# Nanobody mutations against a helix-turn-helix protein

The target is a helix-turn-helix type 11 domain-containing protein from Bacillota.

Target sequence: MEDKQLAEYLRQYHLGEGSAATSRELERTFSVRGKELRDAVNRLRRRGIPIASSSNGYFYTAAEQEVRATIAHMTHRISGIAAAIRGLNQSLEKFDTAQLRIPGGDSP

Starting nanobody, numbered sequentially rather than by an antibody scheme: QVQLVESGGGLVQAGGSLRLSCAASESISSFYSVGWFRQAPGPEREFVATILLRRDITYYRNSVKGRFTISRDNAKNTVYLQMNNMKPEDTAVYYCAALRGRKPPLPENYDYWGQGTQVTVSS

Co-folded model of the target and the binder:
Amino acid sequence: MEDKQLAEYLRQYHLGEGSAATSRELERTFSVRGKELRDAVNRLRRRGIPIASSSNGYFYTAAEQEVRATIAHMTHRISGIAAAIRGLNQSLEKFDTAQLRIPGGDSP
Amino acid sequence: QVQLVESGGGLVQAGGSLRLSCAASESISSFYSVGWFRQAPGPEREFVATILLRRDITYYRNSVKGRFTISRDNAKNTVYLQMNNMKPEDTAVYYCAALRGRKPPLPENYDYWGQGTQVTVSS
């Protein structure tokens, strides 16, 4: 998949909020599968190309606030994952007393 | 061999209107996309409006939305660009282009190009 063409297509055809291209449209337009598309978007973002996501798909940002909104959304998702991990760590306490054995030791 | 012939260009006062026509030498239904591009003094030919003919989906450059309308007449094998409320920054050579296969409708991917028609908007 040609990342430069994806970026330029979004910049010209899907500029700004409300002009998002769905993942399915992009897969059709570029003859790629979803993973390949997501990987290309990630590579472009890592290079500082300002591609945003919405519930309707991807778009090239037209304004600073659209970039900031994308960052905030992604940050919120990271925070949610971190909270779930903390919850799983706490759940290990339910096994502490049930797992009380000395490994490899003799029966007392 | 596909030929595209633009017509309708010319001089117009700011706020005025022009209608460009792109007549194709074969059925436009055979194309994936037909688009209008323009080139002002400077290095790049920029996207203006595109129609995906099989799905009848239209796209517009943000600076022309609400002012320009792309349309087609299959019986005449013609695609039109209606340009209303024209501004001096719309001054350019306008090109019609056709893309036969499914590719991103970027200038470098279009297979056939017209000769261009000059549009000049006086202030």
């Amino acid at each position: 998949m040609e990342d430069k063409q994806l970026a330029e297509y979004l910049r010209q055809y899907h500029l700004g909020e409300g002009s998002a291209a769905t993942s399915r449209e992009l897969e059709r337009t570029f003859s790629v599968r979803g993973k390949e598309l997501r990987d290309a978007v990630n590579r472009l973002r890592r290079r500082g190309i300002p591609i945003a996501s919405s519930s309707n798909g991807y778009f090239y940002t037209a304004a600073e606030q659209e970039v900031r909104a994308t960052i905030a959304h992604m940050t919120h998702r990271i925070s949610g994952i971190a909270a779930a991990i903390r919850g799983l760590n706490q759940s290990l306490e339910k096994f502490d007393t049930a797992q009380l054995r000395i490994p490899g030791g003799d029966s007392p | 061999q596909v030929q595209l012939v633009e017509s309708g260009g010319g001089l117009v006062q700011a706020g005025g209107s022009l209608r460009l026509s792109c007549a194709a030498s074969e059925s436009i239904s055979s194309f994936y996309s037909v688009g209008w591009f323009r080139q002002a003094p400077g290095p790049e030919r920029e996207f203006v409006a595109t129609i995906l003919l099989r799905r009848d989906i239209t796209y517009y450059r943000n600076s022309v939305k609400g002012r320009f309308t792309i349309s087609r007449d299959n019986a005449k094998n013609t695609v039109y660009l209606q340009m209303n409320n024209m501004k001096p920054e719309d001054t350019a050579v306008y090109y019609c282009a056709a893309l036969r296969g499914r590719k991103p409708p970027l200038p470098e991917n279009y297979d056939y190009w017209g000769q261009g028609t000059q549009v000049t908007v006086s202030s």

All structures and changes in binding described here are computed predictions, unconfirmed by experiment.

## Trial 1

What does P107A, in the binder's CDR3, do to the starting design?

Result: The predicted effect is positive, and this variant becomes the working design. Neither proline nor alanine holds a contact with the target, but the binder's neighbouring E108 now rests against target Q5 and hydrogen bonds to it, despite approaching the like-charged target E2. Removing the proline ring may let the loop settle differently.

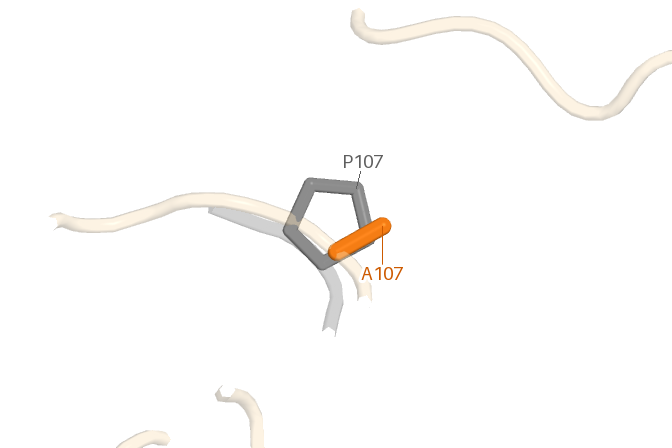
P107A, with the old side chain gray and the new one orange; target residues, blue in close-ups, are too distant to appear here. In every panel, a dashed line is a polar contact in that particular model; the text follows the consensus of the predictions, so the two can differ.

## Trial 2

How do the CDR3 mutations L99K and N109Y fare together?

Result: They come out far behind in the prediction. L99 has no persistent target contact, while N109 hydrogen bonds to target Q5. The variant cannot be placed reliably on the target, and this trial alone cannot separate the two mutations.

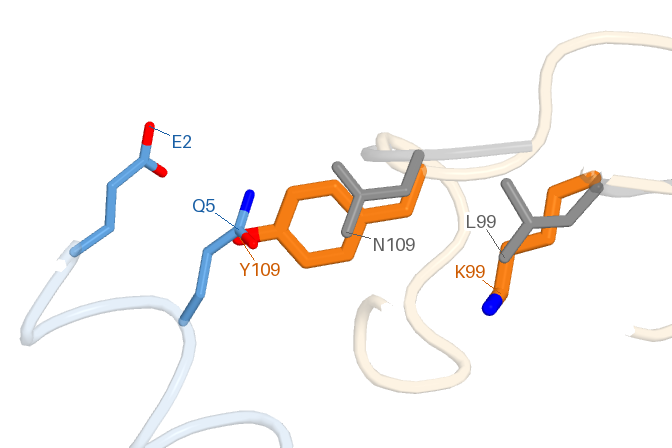
L99K and N109Y, overlaid on the earlier pose, with target E2 and Q5.

## Trial 3

What follows from P104L in CDR3?

Result: It is predicted to impair binding greatly. P104 sits against target T29 and F30, and with leucine no dependable binding arrangement emerges. Both side chains are nonpolar, so proline's compact shape or backbone constraint probably matters.

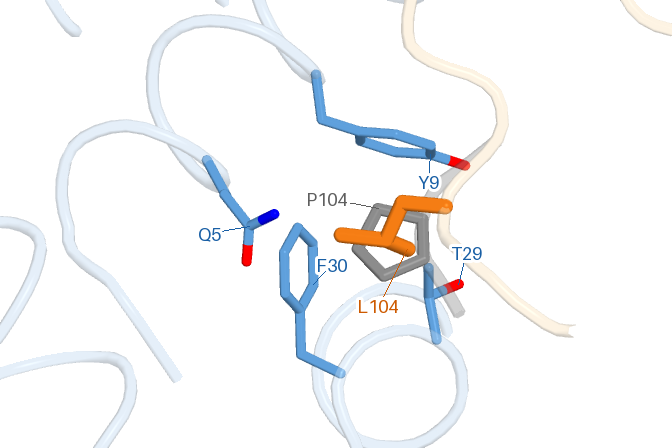
P104L with target Q5, Y9, T29 and F30.

## Trial 4

What happens when L52D puts a negative charge in CDR2?

Result: The variant is a better predicted binder, and L52D joins the working design. Neither residue steadily contacts the target. Elsewhere, binder R55 settles against target R28, binder Y59 hydrogen bonds to target E25, and binder N62 regains a hydrogen bond to the backbone of target L15. The benefit seems indirect, perhaps through the positioning of CDR2.

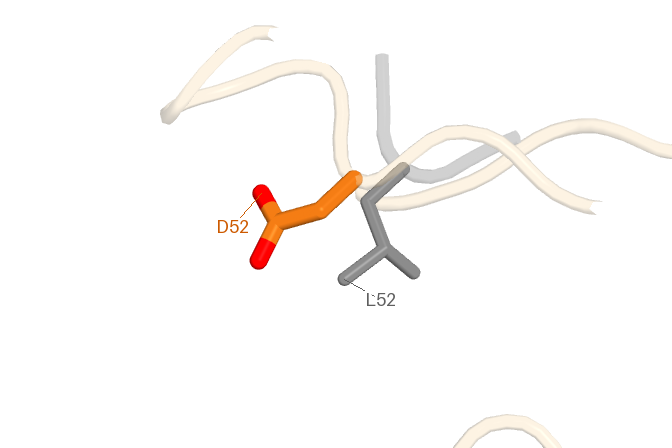
L52D, with no target residue near enough to draw.

## Trial 5

How does the binder respond to R55F in CDR2 plus Y110E in CDR3?

Result: The pair is predicted to be strongly deleterious. R55 lies against target R28 despite their shared charge, and Y110 grazes target Y13. Removing the like-charge pairing might look attractive, but the variant's placement is uncertain, and either mutation could be responsible.

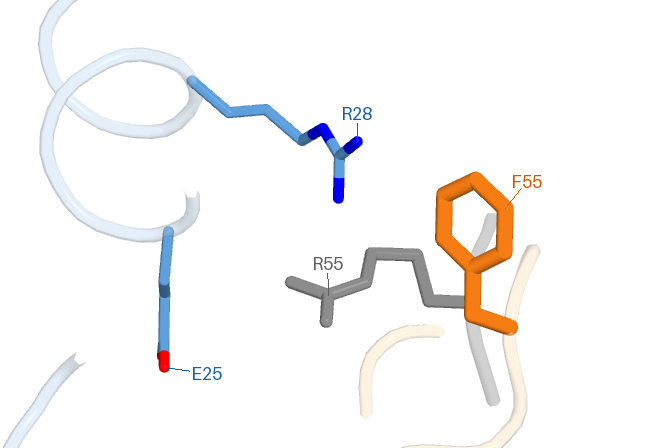
R55F, overlaid on the earlier pose, with target E25 and R28.

## Trial 6

What does N109Y do on its own?

Result: It makes a much poorer predicted binder, with no trustworthy model of the complex. Tyrosine is probably too bulky to reproduce the small amide's hydrogen bond to target Q5. This mutation could account for trial 2, leaving the effect of L99K unknown.

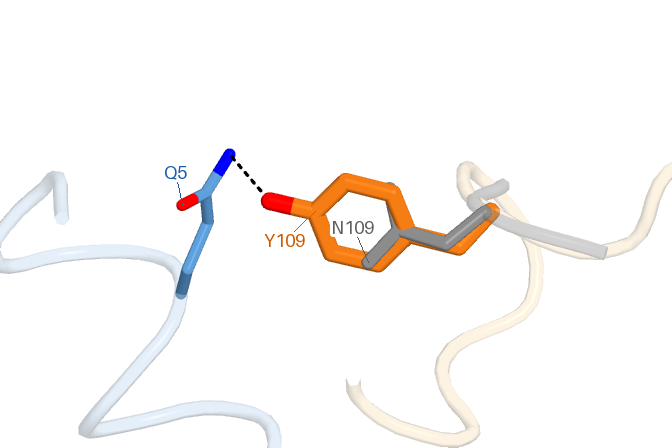
N109Y with target Q5.

## Trial 7

Where do P105F and L106I, adjacent in CDR3, leave the design?

Result: The predicted effect is strongly negative. P105 nestles against target Y9 and Y13, and its backbone hydrogen bonds to that Y13. L106 covers Q5, E8 and Y9 on the same target helix. The variant has no clear placement, suggesting that nonpolar character alone is insufficient at one or both positions.

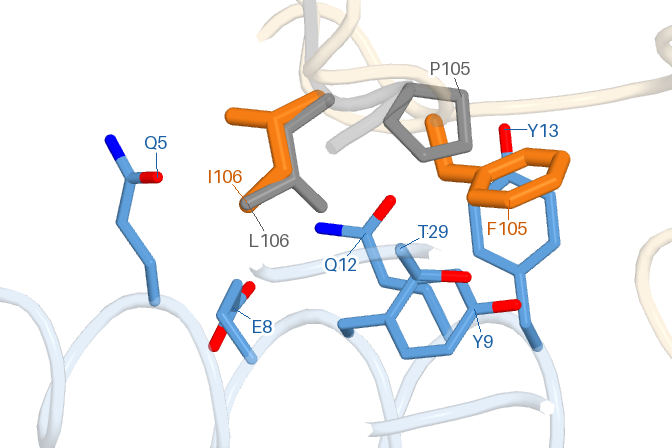
P105F and L106I, overlaid on the earlier pose, with target Q5, E8, Y9, Q12, Y13 and T29.

## Trial 8

What comes of reversing a CDR3 charge with R102D?

Result: The variant falls far behind in the prediction. R102 leans on target R28 and hydrogen bonds to its backbone, although both are positive. Aspartate offers the complementary charge but makes no lasting contact, perhaps because it is too short. The contacts gained in trial 4 also disappear.

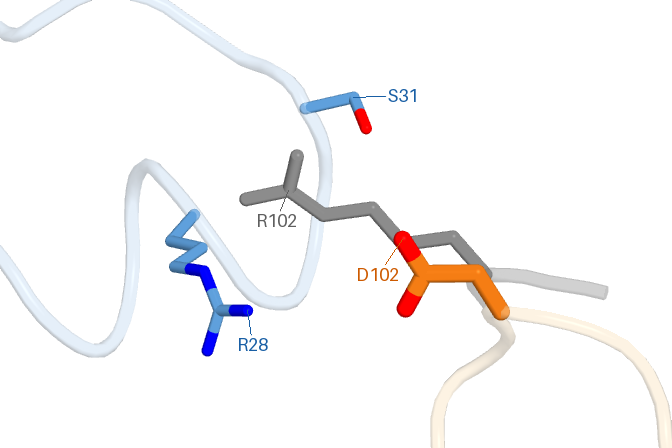
R102D with target R28 and S31.

## Trial 9

How do the hydrophobic exchanges P104I and L106M turn out?

Result: Together they are predicted to impair binding severely. In the working design, P104 meets target F30 and L106 meets target Q5, E8 and Y9. Their replacements cannot be located with confidence. This fits the preference for proline suggested by trial 3, though L106M may contribute.

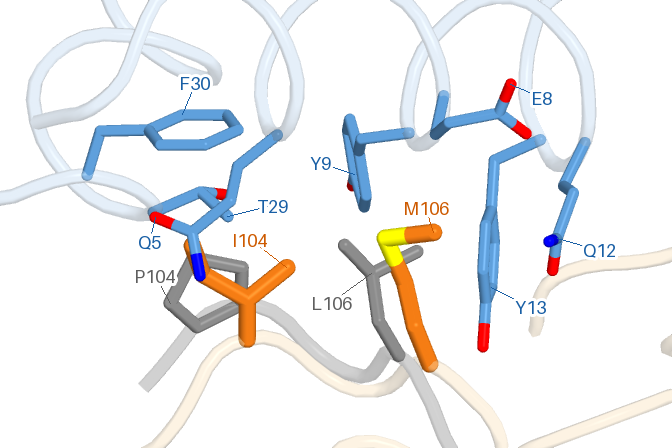
P104I and L106M with target Q5, E8, Y9, Q12, Y13, T29 and F30.

## Trial 10

What is the effect of R102Y combined with L106E?

Result: The variant is a far poorer predicted binder, without a settled position on the target. It gives up the arginine that bonds to the backbone of target R28 and puts an acid where leucine lies beside target E8. Either the lost bond or charge repulsion could be costly.

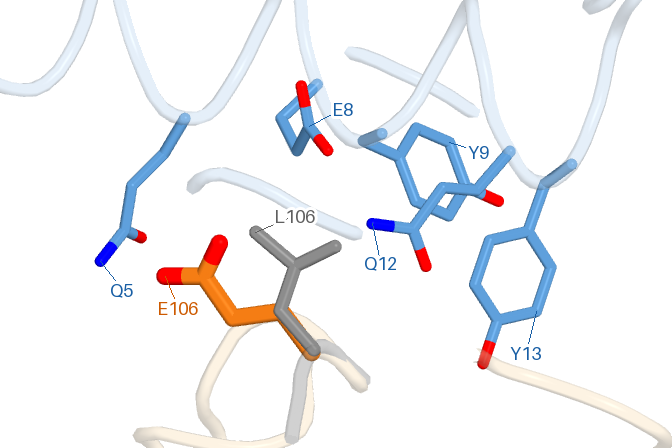
L106E, overlaid on the earlier pose, with target Q5, E8, Y9, Q12 and Y13.

## Trial 11

What does L106W do as a single mutation?

Result: It is predicted to be highly deleterious, and no reliable complex is obtained. Leucine's site against target Q5, E8 and Y9 may be unable to accommodate tryptophan's broad rings. This trial isolates position 106 as sensitive in its own right.

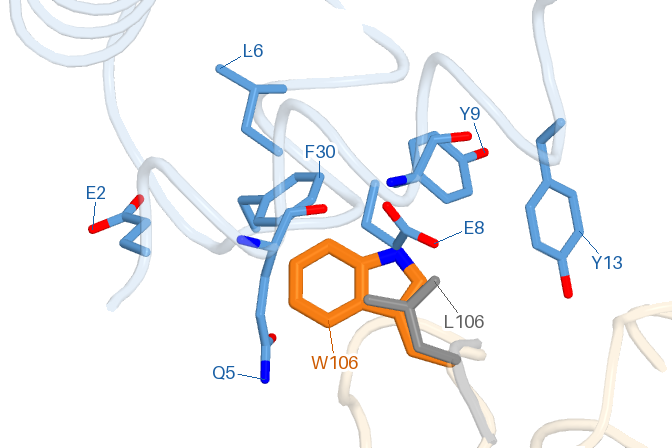
L106W, overlaid on the earlier pose, with target E2, Q5, L6, E8, Y9, Y13 and F30.

## Trial 12

How does R102D fare when accompanied by Y110F?

Result: The pair comes out behind in the prediction. Aspartate again loses arginine's contacts with target R28, and phenylalanine loses tyrosine's faint touch on target Y13. The setback is smaller than with R102D alone, hinting that Y110F offsets part of it.

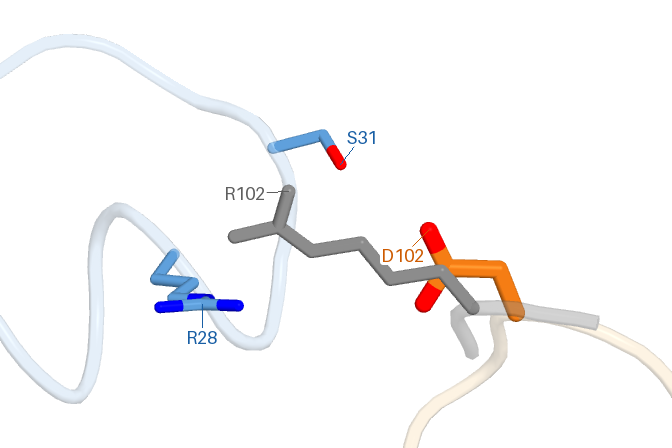
R102D with target R28 and S31.

## Trial 13

What happens with T50V in CDR2 and L106R in CDR3?

Result: The predicted effect is large and negative, and the binding geometry is unresolved. Valine resembles threonine in shape but lacks the hydroxyl for a hydrogen bond to target Y13. Arginine brings a long, charged chain to leucine's place on the target helix. Either change may explain the loss.

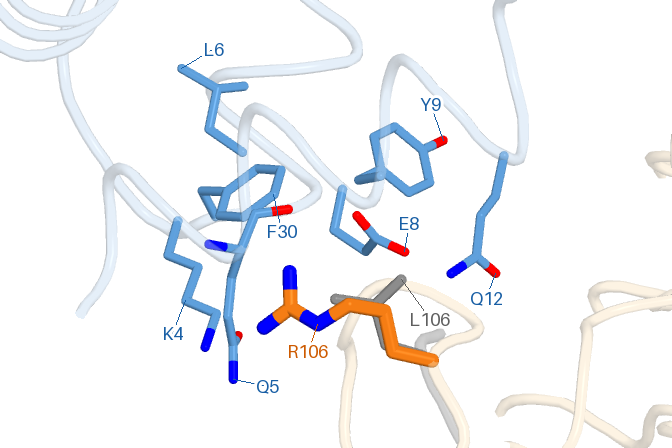
L106R, overlaid on the earlier pose, with target K4, Q5, L6, E8, Y9, Q12 and F30.

## Trial 14

What does an acidic side chain do in P104D?

Result: It is predicted to impair binding sharply, leaving the binder's placement in doubt. Aspartate is presumably a poor substitute for proline against the aromatic target F30. Since leucine also fares badly here, losing the proline ring may matter more than adding charge.

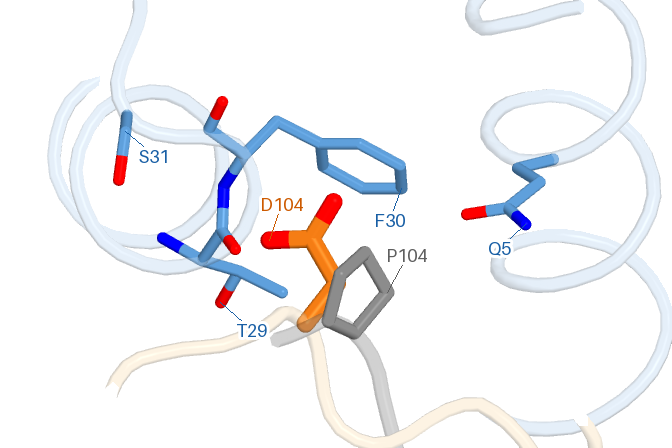
P104D, overlaid on the earlier pose, with target Q5, T29, F30 and S31.

## Trial 15

How does V34M in CDR1, paired with Y110F in CDR3, compare with the working design?

Result: The pair is predicted to be beneficial, and both mutations are carried forward. Position 34 has no persistent target contact before or after, and F110 lacks tyrosine's marginal contact with target Y13. The contacts do not explain the gain. Trial 12 hints at a role for Y110F, but neither mutation is tested alone here.

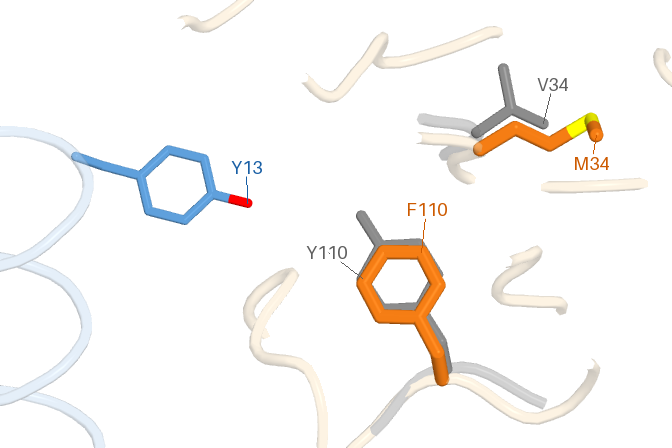
V34M and Y110F with target Y13.

## Trial 16

What follows when D52Y places an aromatic ring in CDR2?

Result: The variant is a poorer predicted binder. Aspartate stays clear of the target, while tyrosine only brushes target Y9, E25 and T29. Aspartate is thus favored over both leucine and tyrosine, possibly because a small acidic residue supports the loop's shape.

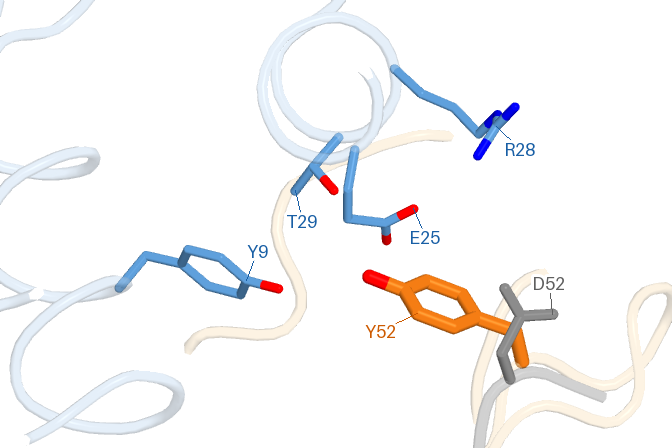
D52Y with target Y9, E25, R28 and T29.

## Trial 17

What do Y59T in CDR2 and L106I in CDR3 do together?

Result: They finish far behind in the prediction, with no convincing bound arrangement. Y59 lies against target Y13 and hydrogen bonds to target E25, a span threonine probably cannot cover. Isoleucine branches nearer the backbone than leucine and may fit the target helix poorly, but as in trial 7 its effect is not isolated.

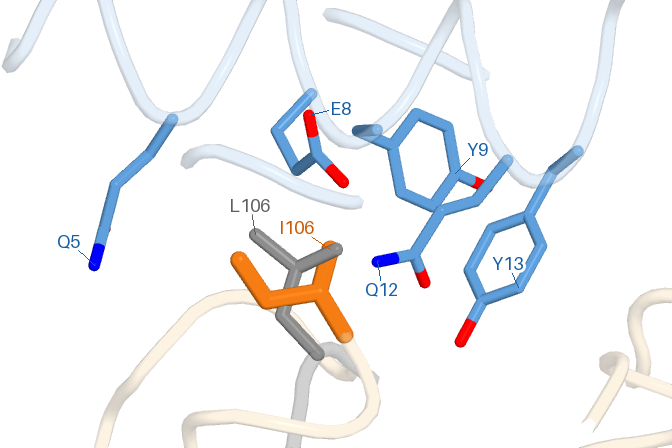
L106I with target Q5, E8, Y9, Q12 and Y13.

## Trial 18

How does the single mutation Y59N turn out?

Result: Its predicted effect is negative. Asparagine keeps contact with target Y13 but loses the hydrogen bond to target E25, probably for lack of reach. Binder T50 gains contact with target Y13 and binder R102 bonds to the backbone of target R28, yet these do not compensate.

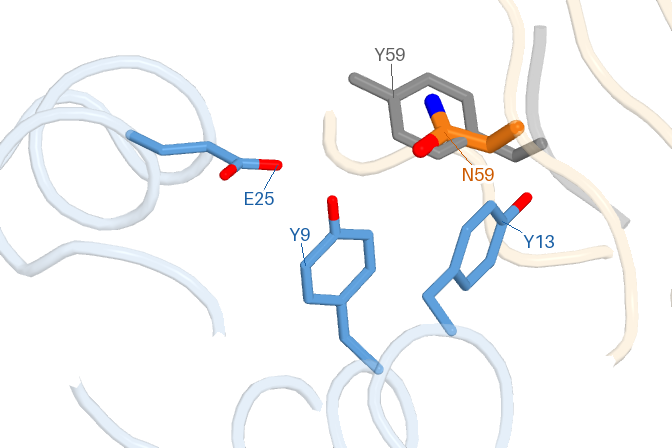
Y59N with target Y9, Y13 and E25.

## Trial 19

What comes of Y59L in CDR2 with K103H in CDR3?

Result: The combination is predicted to be strongly deleterious. Leucine contacts target Y9 and Y13 but cannot hydrogen bond to target E25, while histidine, like lysine, only skims target T29. Binder T50 and N62 lose their hydrogen bonds to the target, and binder E108 no longer rests against target Q5. Losing tyrosine's hydroxyl is a plausible cause, although K103H may share responsibility.

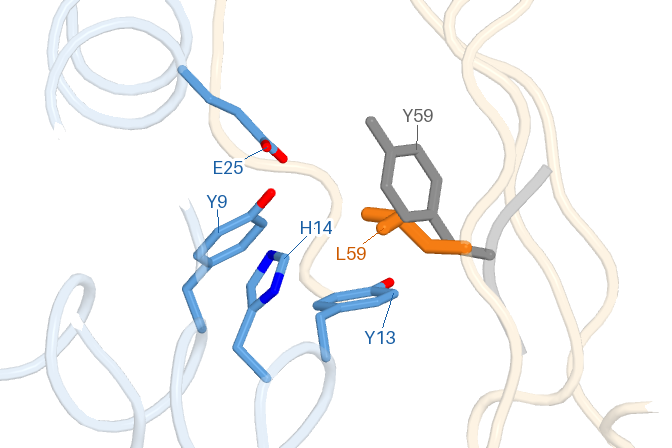
Y59L with target Y9, Y13, H14 and E25.

## The final design and what the target wants

The best design is that of trial 15, carrying V34M, L52D, P107A and Y110F. It is a far better predicted binder than the start, with a moderately confident modelled interface.

Final sequence: QVQLVESGGGLVQAGGSLRLSCAASESISSFYSMGWFRQAPGPEREFVATIDLRRDITYYRNSVKGRFTISRDNAKNTVYLQMNNMKPEDTAVYYCAALRGRKPPLAENFDYWGQGTQVTVSS

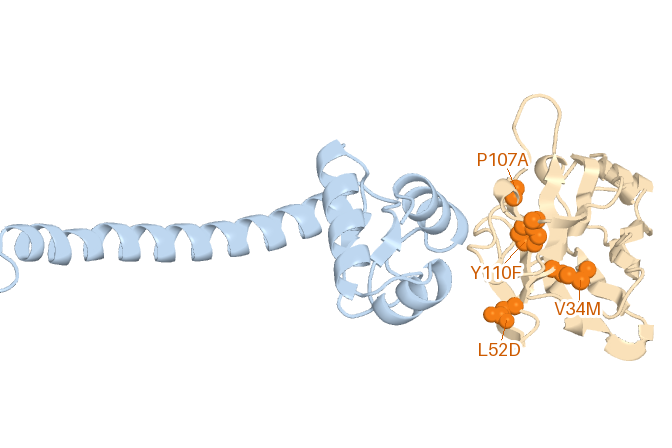
The final complex, with the target pale blue, the binder pale orange and side chains that differ from the start as orange spheres.

The predictions favor a closely fitted, nonpolar CDR3 segment: proline at 104 against target T29 and F30, proline at 105 against target Y9 and Y13, and leucine at 106 along target Q5, E8 and Y9. Single mutations support this at 104 and 106, whereas 105 is changed only in a pair.

Around that core, they favor polar groups with suitable reach. Binder Y59 offers a ring to target Y13 and a hydroxyl to target E25, which also forms a salt bridge with binder R55. Binder T50 hydrogen bonds to target Y13, and binder E108 and N109 to target Q5. The binder's framework adds F47 against target Q12 and Y13, and N62 at the backbone of target L15, both untested by mutation.

The predictions disfavor replacing P104, adding aromatic bulk at 106 or 109, and shortening Y59. They also disfavor reversing the charge of R102, even though it is not a steady contact in the final model. All the retained mutations lie at positions with little or no direct target contact, so the favored approach is to preserve the contacting side chains and adjust the residues around them.